# Tuning a minibinder against a heavy-metal-associated domain protein

The target is a heavy-metal-associated domain-containing protein from Winogradskyella, and the sequence used here may be a single domain of it.

Target sequence: MSLISNKVVPGKEGQVFGTNAKLSKDLEKIRQKILTVPGVNHVTINEHVFPRELKVCTDCLVELKAIEDVVIPLGFHVVPKEAFDF

The binding site spans loops, strands and helices, with hydrophobic side chains bordered by polar and charged ones. A 91-residue minibinder meets it with its third and fourth helices.

Starting design: SKEEEEKMIEKAIEKLEKKAKKKDYSFKDELKEELKKKGLSEEDIELIVRTITILMDQFIEYGKEGRKTVRKFLRKLAKKGLLKILLKALQ

In silico complex, binder last:
């Protein structure tokens, strides 16, 4: 049984992720990489909070793992915001 | 008791800070093993470990706000019976 849902539900609310990336250039690389995941249609960055956040909106159900896994080769992690307060 | 839980949380923060300053993340391997023994799924284990990594990488430079976020996370671990497991891995 999972602590957090394992999918991003499509719609305008999206899924917010926290990350250990801090610099705008690193956040932009992560945003672009997440946009390559099939079903992802929009990603926005909030660099004014700790940890920095990315909001991911999708057209269909997308596995959280698919989003998390494309970020690892860049040297960073993303986790659903709920992971900090589950 | 709440007092003992808060002492464990503060002890965990001190150990996390020490390891973060040394960039010593080796405790994560034992943490994964102990969480597996507790019966957590690989998905939950990876979630916990990645979250700890994100917090360790940054919380010190964010001062009180960073520590507040770490404390909240550790309280959630305590409620799930996982804080002592983390402390064991941090020894």
């Amino acid at each position: 049984m999972s602590l957090i849902s394992n999918k991003v539900v499509p719609g305008k609310e999206g899924q917010v992720f926290g990350t250990n990336a801090k610099l705008s250039k690193d956040l932009e690389k992560i945003r672009q990489k997440i946009l390559t995941v099939p079903g992802v249609n929009h990603v926005t960055i909030n660099e004014h909070v700790f940890p920095r956040e990315l909001k991911v909106c999708t057209d269909c159900l997308v596995e959280l793992k698919a989003i998390e896994d494309v970020v690892i080769p860049l040297g960073f992690h993303v986790v659903p915001k709920e992971a900090f307060d589950f | 008791s709440k007092e003992e839980e808060e002492k464990m949380i503060e002890k965990a923060i001190e150990k996390l800070e020490k390891k973060a300053k040394k960039k010593d993340y080796s405790f994560k391997d034992e943490l994964k093993e102990e969480l597996k023994k507790k019966g957590l799924s690989e998905e939950d284990i990876e979630l916990i470990v990645r979250t700890i990594t994100i917090l360790m990488d940054q919380f010190i430079e964010y001062g009180k706000e960073g520590r507040k976020t770490v404390r909240k996370f550790l309280r959630k671990l305590a409620k799930k019976g996982l804080l002592k497991i983390l402390l064991k891995a941090l020894q």

Binder helix 3 runs from the target's L3 and I4, past V79 and F84, to N20, K22 and F50. Helix 4 covers the target's F50 and its C-terminal F84, D85 and F86.

All structures and effects here come from computer prediction, and none has been confirmed by experiment. Each step makes one binder mutation in the current lead, the best design so far, and is judged against that lead.

## Step 1: K80R

K80R leaves predicted affinity essentially unchanged. The helix 4 lysine rests against the target's F86. Arginine keeps that contact and the positive charge, and adds a hydrogen bond to the F86 backbone, with no evident benefit. The current lead keeps K80.

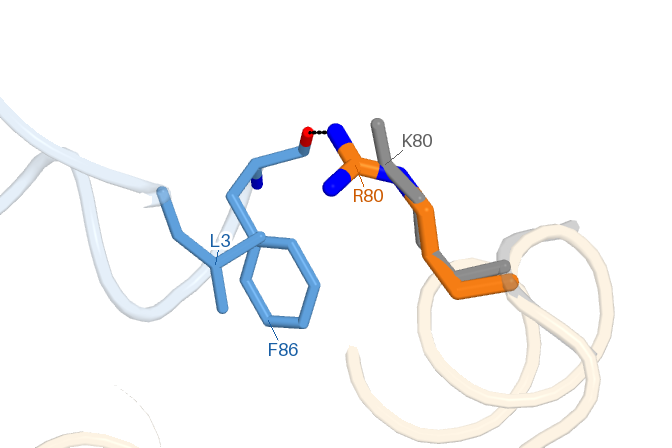
K80R near target L3 and F86, with the old side chain in gray, the new one in orange and target residues in blue. Throughout, dashed lines are the polar contacts of just the one model drawn; the text counts only contacts that most of the models share.

## Step 2: Q58F

With Q58F, predicted affinity decreases. On helix 3, glutamine hydrogen-bonds to the backbone of target T19 and lies against N20, K22 and F50. Phenylalanine touches the target's F50 and P51 but cannot make that bond, which probably matters beside exposed backbone. Q58 stays.

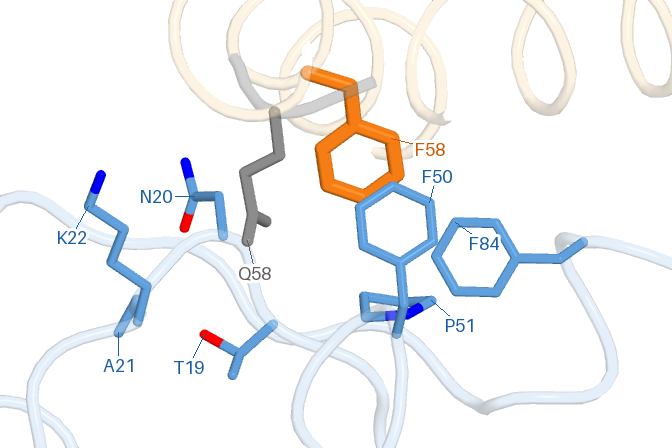
Q58F with target T19, N20, K22, F50 and P51.

## Step 3: T69A

T69A makes no appreciable difference to predicted affinity. Both threonine and the smaller alanine reach the target's F50 from helix 4, so the hydroxyl and extra methyl appear dispensable. The mutation is not carried forward.

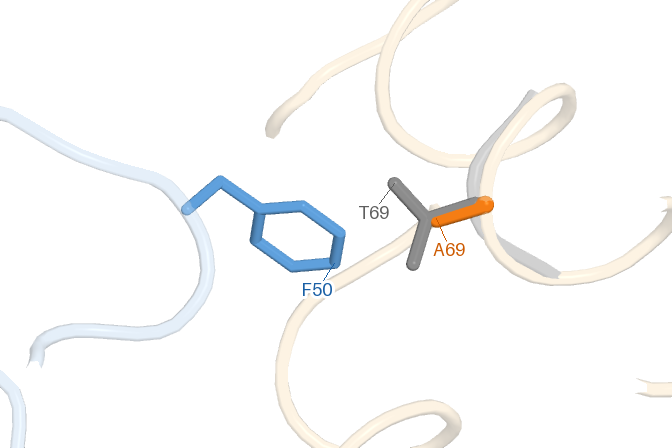
T69A beside target F50.

## Step 4: E61Q

Predicted affinity decreases with E61Q. The helix 3 glutamate forms a salt bridge with target K22, whereas glutamine only grazes it, and binder Q58 also loses touch with that lysine. Since the two side chains are similar in size, the missing charge is the likely cause. E61 is retained.

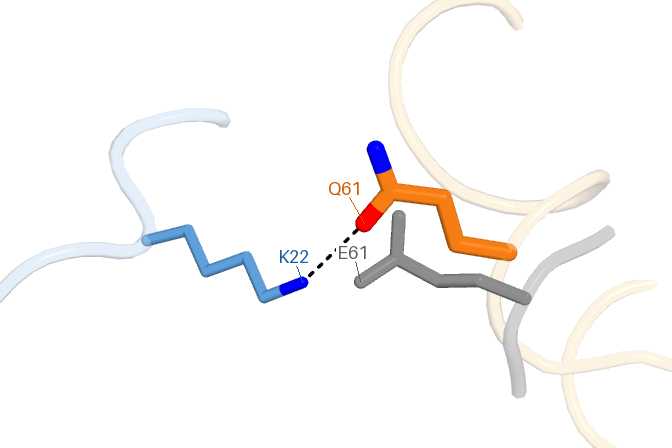
E61Q beside target K22.

## Step 5: I54S

I54S sharply decreases predicted affinity. From the middle of helix 3, isoleucine nestles among the target's T19, N20, P51, H77, V79 and F84. The serine variant has no reliably predicted binding arrangement, so its contacts cannot be read. A small polar side chain presumably leaves this pocket unfilled, and I54 stays.

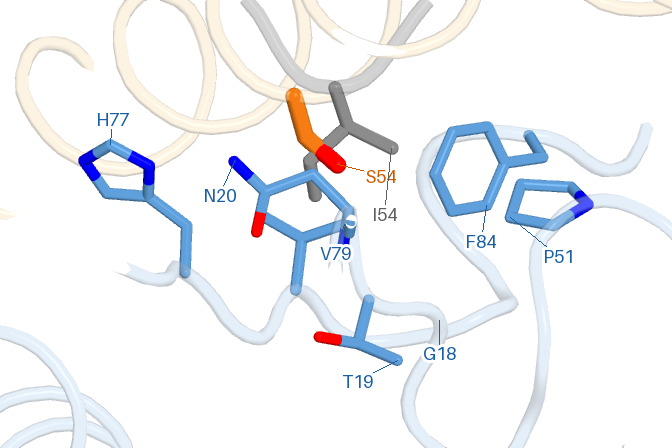
I54S with target T19, N20, P51, H77, V79 and F84.

## Step 6: R50H

R50H increases predicted affinity. The helix 3 arginine forms a salt bridge with target E68 and leans on H77. Histidine keeps only the H77 contact, while a new salt bridge appears between binder E46 and target K65. A shorter, mostly neutral side chain may let that neighboring pair form, though the exchange alone does not explain the gain. This variant becomes the current lead.

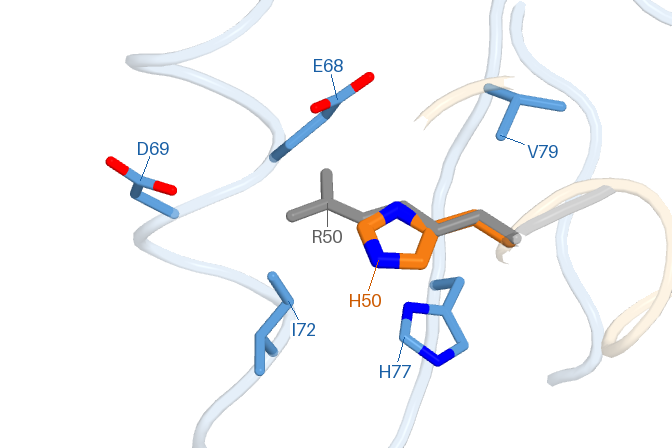
R50H with target E68, I72 and H77.

## Step 7: Y62W

Y62W brings a decrease in predicted affinity. The helix 3 tyrosine lies against target F50 and hydrogen-bonds to R52. Tryptophan touches the target's V49 and F50 but loses that bond. Binder Q58 bonds to R52 instead, and the bridge from binder E46 to target K65 disappears. A larger ring seems a poor substitute for tyrosine's hydroxyl, and Y62 remains.

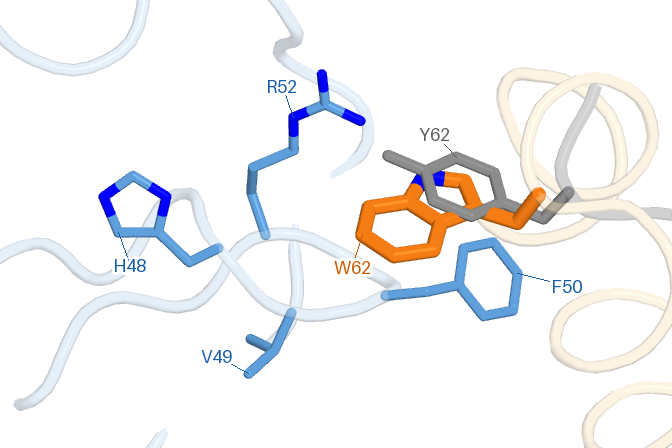
Y62W with target V49, F50 and R52.

## Step 8: I54K

Predicted affinity decreases steeply with I54K. As with serine, the model cannot place the binder with any certainty. Lysine would put a charge where isoleucine meets the target's nonpolar P51, V79 and F84, probably shedding water with little compensation. The current lead keeps I54.

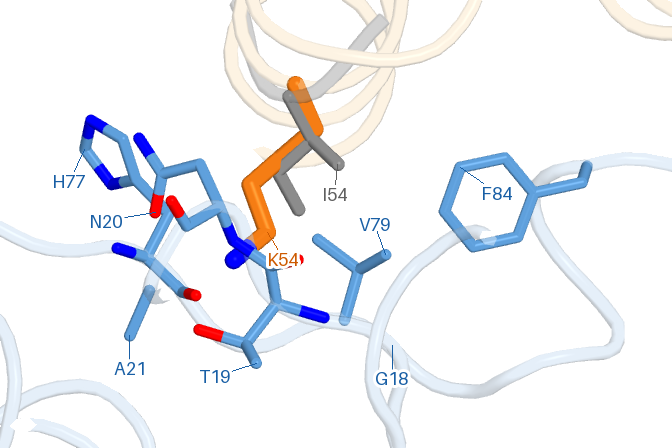
I54K laid onto the earlier design's pose, with target T19, N20, H77, V79 and F84.

## Step 9: Y62M

Y62M decreases predicted affinity. Flexible methionine makes no lasting contact with the target, giving up both F50 and R52. Binder Q58 and T69 lose F50 as well, suggesting that tyrosine helps organize this corner of the interface. The mutation is dropped.

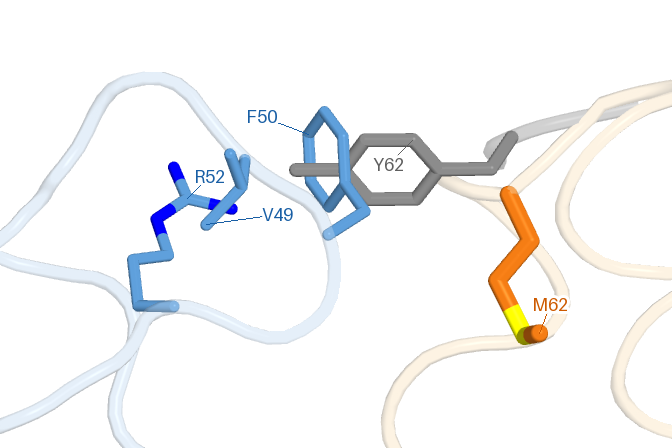
Y62M near target V49, F50 and R52.

## Step 10: K76Q

With K76Q, predicted affinity increases. On helix 4, lysine lies along the target's D85 and F86 and forms a salt bridge with D85. Glutamine touches both but has no charge for the bridge. The contacts do not explain the gain, though they show that a salt bridge is not always the preferred option. Q76 joins H50 in the current lead.

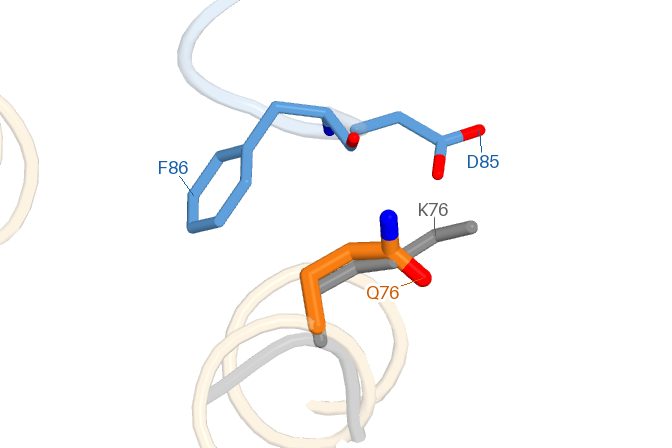
K76Q beside target D85 and F86.

## Step 11: L55S

L55S causes a large decrease in predicted affinity. In the current lead, this helix 3 leucine sits against target F84, which serine hardly reaches. Binder T69 picks up a contact with that ring, but it apparently cannot replace leucine's hydrophobic bulk. L55 is kept.

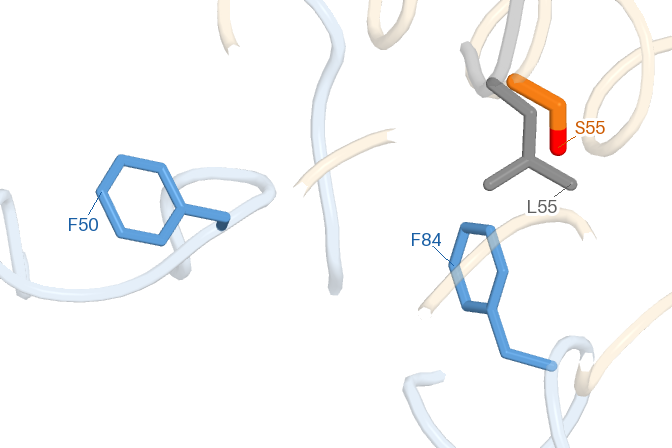
L55S with target F50 and F84.

## Step 12: E43R

Predicted affinity increases with E43R. Near the start of helix 3, glutamate only brushes target N6. Arginine forms a salt bridge with target E68, which lost its binder partner in step 6, and this pairing plausibly drives the gain. Binder D44 also gains a hydrogen bond to the backbone of target S2, while binder L47 loses contact with target V79 and A83. The current lead now carries R43, H50 and Q76.

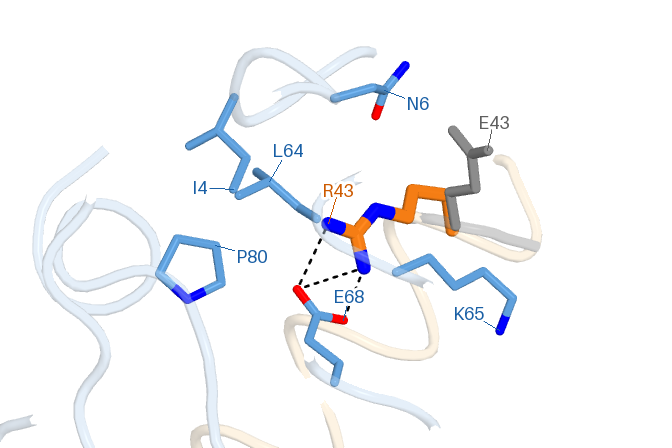
E43R with target N6, K65 and E68.

## Step 13: I54T

I54T decreases predicted affinity substantially. Threonine is branched like isoleucine and still touches the target's T19, N20, P51 and F84, but it loses H77 and V79. Branching alone seems insufficient when the side chain is shorter and more polar. I54 stays in place.

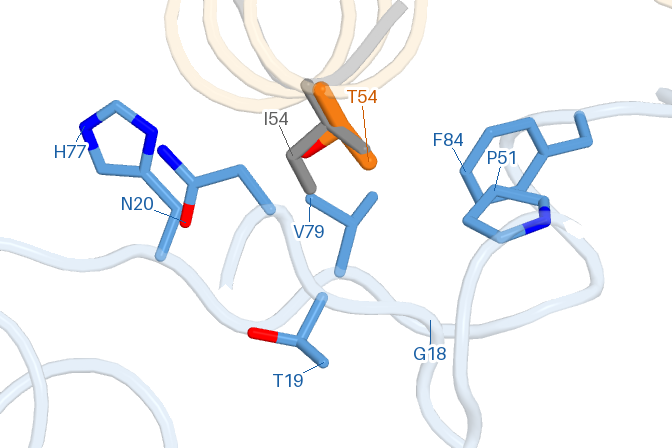
I54T with target T19, N20, P51, H77, V79 and F84.

## Step 14: Q58N

Predicted affinity holds about level with Q58N. The shorter amide hydrogen-bonds to the backbone of target N20 instead of T19 and still touches K22 and F50. Together with Q58F, this suggests that bonding to the loop's backbone matters more than the exact partner. The current lead keeps Q58.

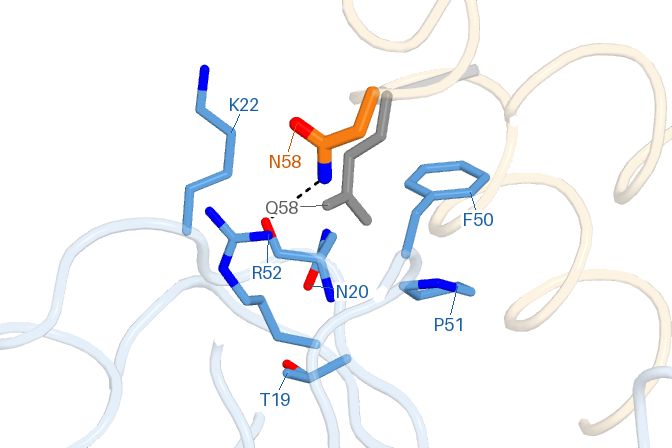
Q58N with target T19, N20, K22 and F50.

## Step 15: R43L

R43L decreases predicted affinity. Leucine rests on target N6 and cannot bridge to E68. Binder H50 now hydrogen-bonds to E68, but the links from binder D44 to the target's S2 backbone and from binder E46 to target K65 are lost. This supports a role for positive charge at position 43, and arginine is retained.

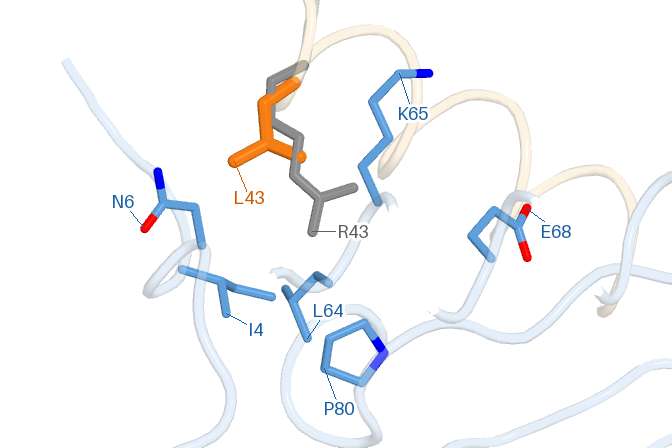
R43L with target N6, K65 and E68.

## Step 16: L47S

With L47S, predicted affinity decreases. The helix 3 leucine fits against the target's I4 and P80, whereas serine only skims I4, V79 and A83. Binder D44 also loses its bond to the target's S2 backbone. Serine is probably too small and polar for this nonpolar patch, so L47 stays.

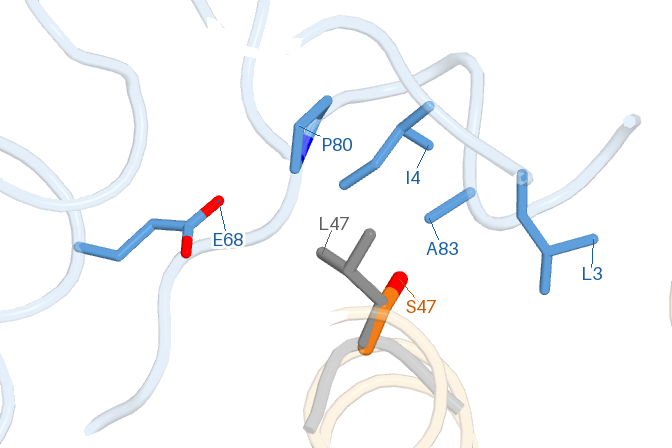
L47S with target I4, P80 and A83.

## Step 17: L47Y

L47Y produces a large decrease in predicted affinity. Tyrosine reaches the target's L3, I4, V79, P80 and F84 and hydrogen-bonds to the backbone of P80, A83 and F84. However, binder T51 and I54 both lose target F84. The bulky ring may disturb the central packing, a cost its added contacts do not repay. The mutation is discarded.

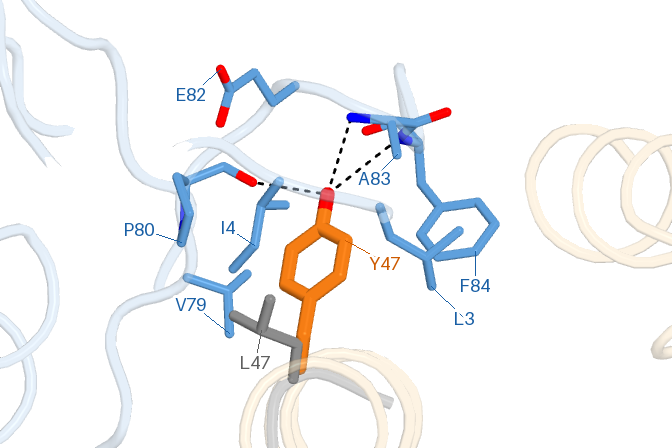
L47Y with target L3, I4, V79, P80, A83 and F84.

## Step 18: Y62L

Predicted affinity decreases with Y62L. Leucine preserves the contact with target F50 but offers nothing to R52. Tryptophan, methionine and leucine all lose this position's hydrogen bond, which points to the value of tyrosine's hydroxyl. Y62 is kept.

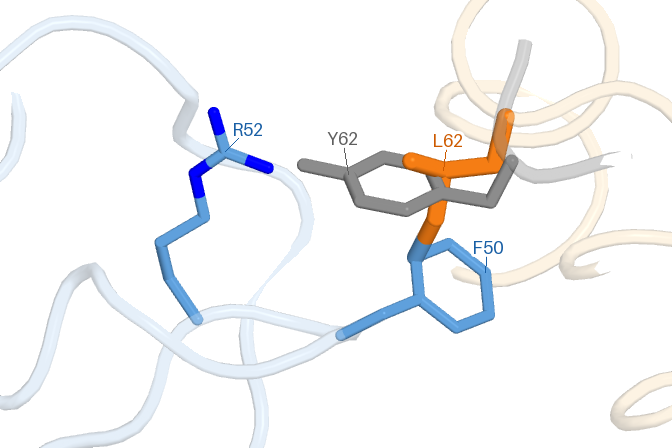
Y62L with target F50 and R52.

## Step 19: I54L

I54L greatly decreases predicted affinity. Leucine has the same atoms as isoleucine but branches farther from the backbone. It keeps the target's T19, N20 and P51 and loses H77, V79 and F84, while binder H50 loses target H77 and binder T51 loses target F84. The pocket appears to select for shape as well as hydrophobicity, and I54 remains.

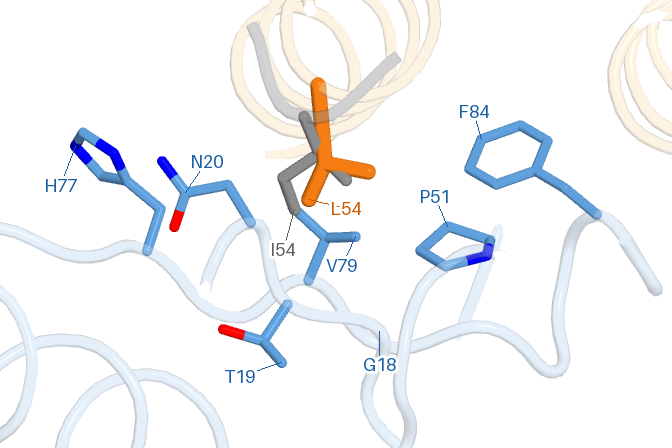
I54L with target T19, N20, P51, H77, V79 and F84.

## The resulting design

The best design carries E43R, R50H and K76Q. Its predicted affinity is far higher than that of the start, and its interface is modelled with confidence.

Final sequence: SKEEEEKMIEKAIEKLEKKAKKKDYSFKDELKEELKKKGLSERDIELIVHTITILMDQFIEYGKEGRKTVRKFLRQLAKKGLLKILLKALQ

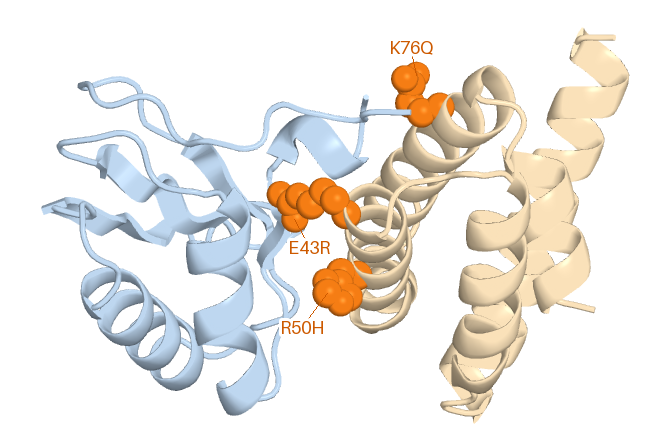
The final complex, with the target in pale blue, the binder in pale orange and side chains that differ from the start as orange spheres.

## What this target wants from a binder

The predictions favor a closely fitted hydrophobic center on binder helix 3. Position 54 is especially demanding, preferring isoleucine in the pocket around target P51, H77, V79 and F84. Leucine suits position 55, against target F84, and position 47, against target I4 and P80.

Around that center, they favor specific polar pairings: binder R43 with target E68, binder E61 with target K22, an amide at position 58 for the target's T19–N20 backbone, and binder Y62 for target F50 and R52. Histidine at 50 and glutamine at 76 are preferred even though each gives up a salt bridge. Positions 69 and 80 tolerate the conservative changes tried.

The computed results argue against shrinking the central side chains, putting charge or different branching at 54, crowding 47 with a large ring, or replacing the polar partners at 43, 58 and 62 with hydrophobic residues.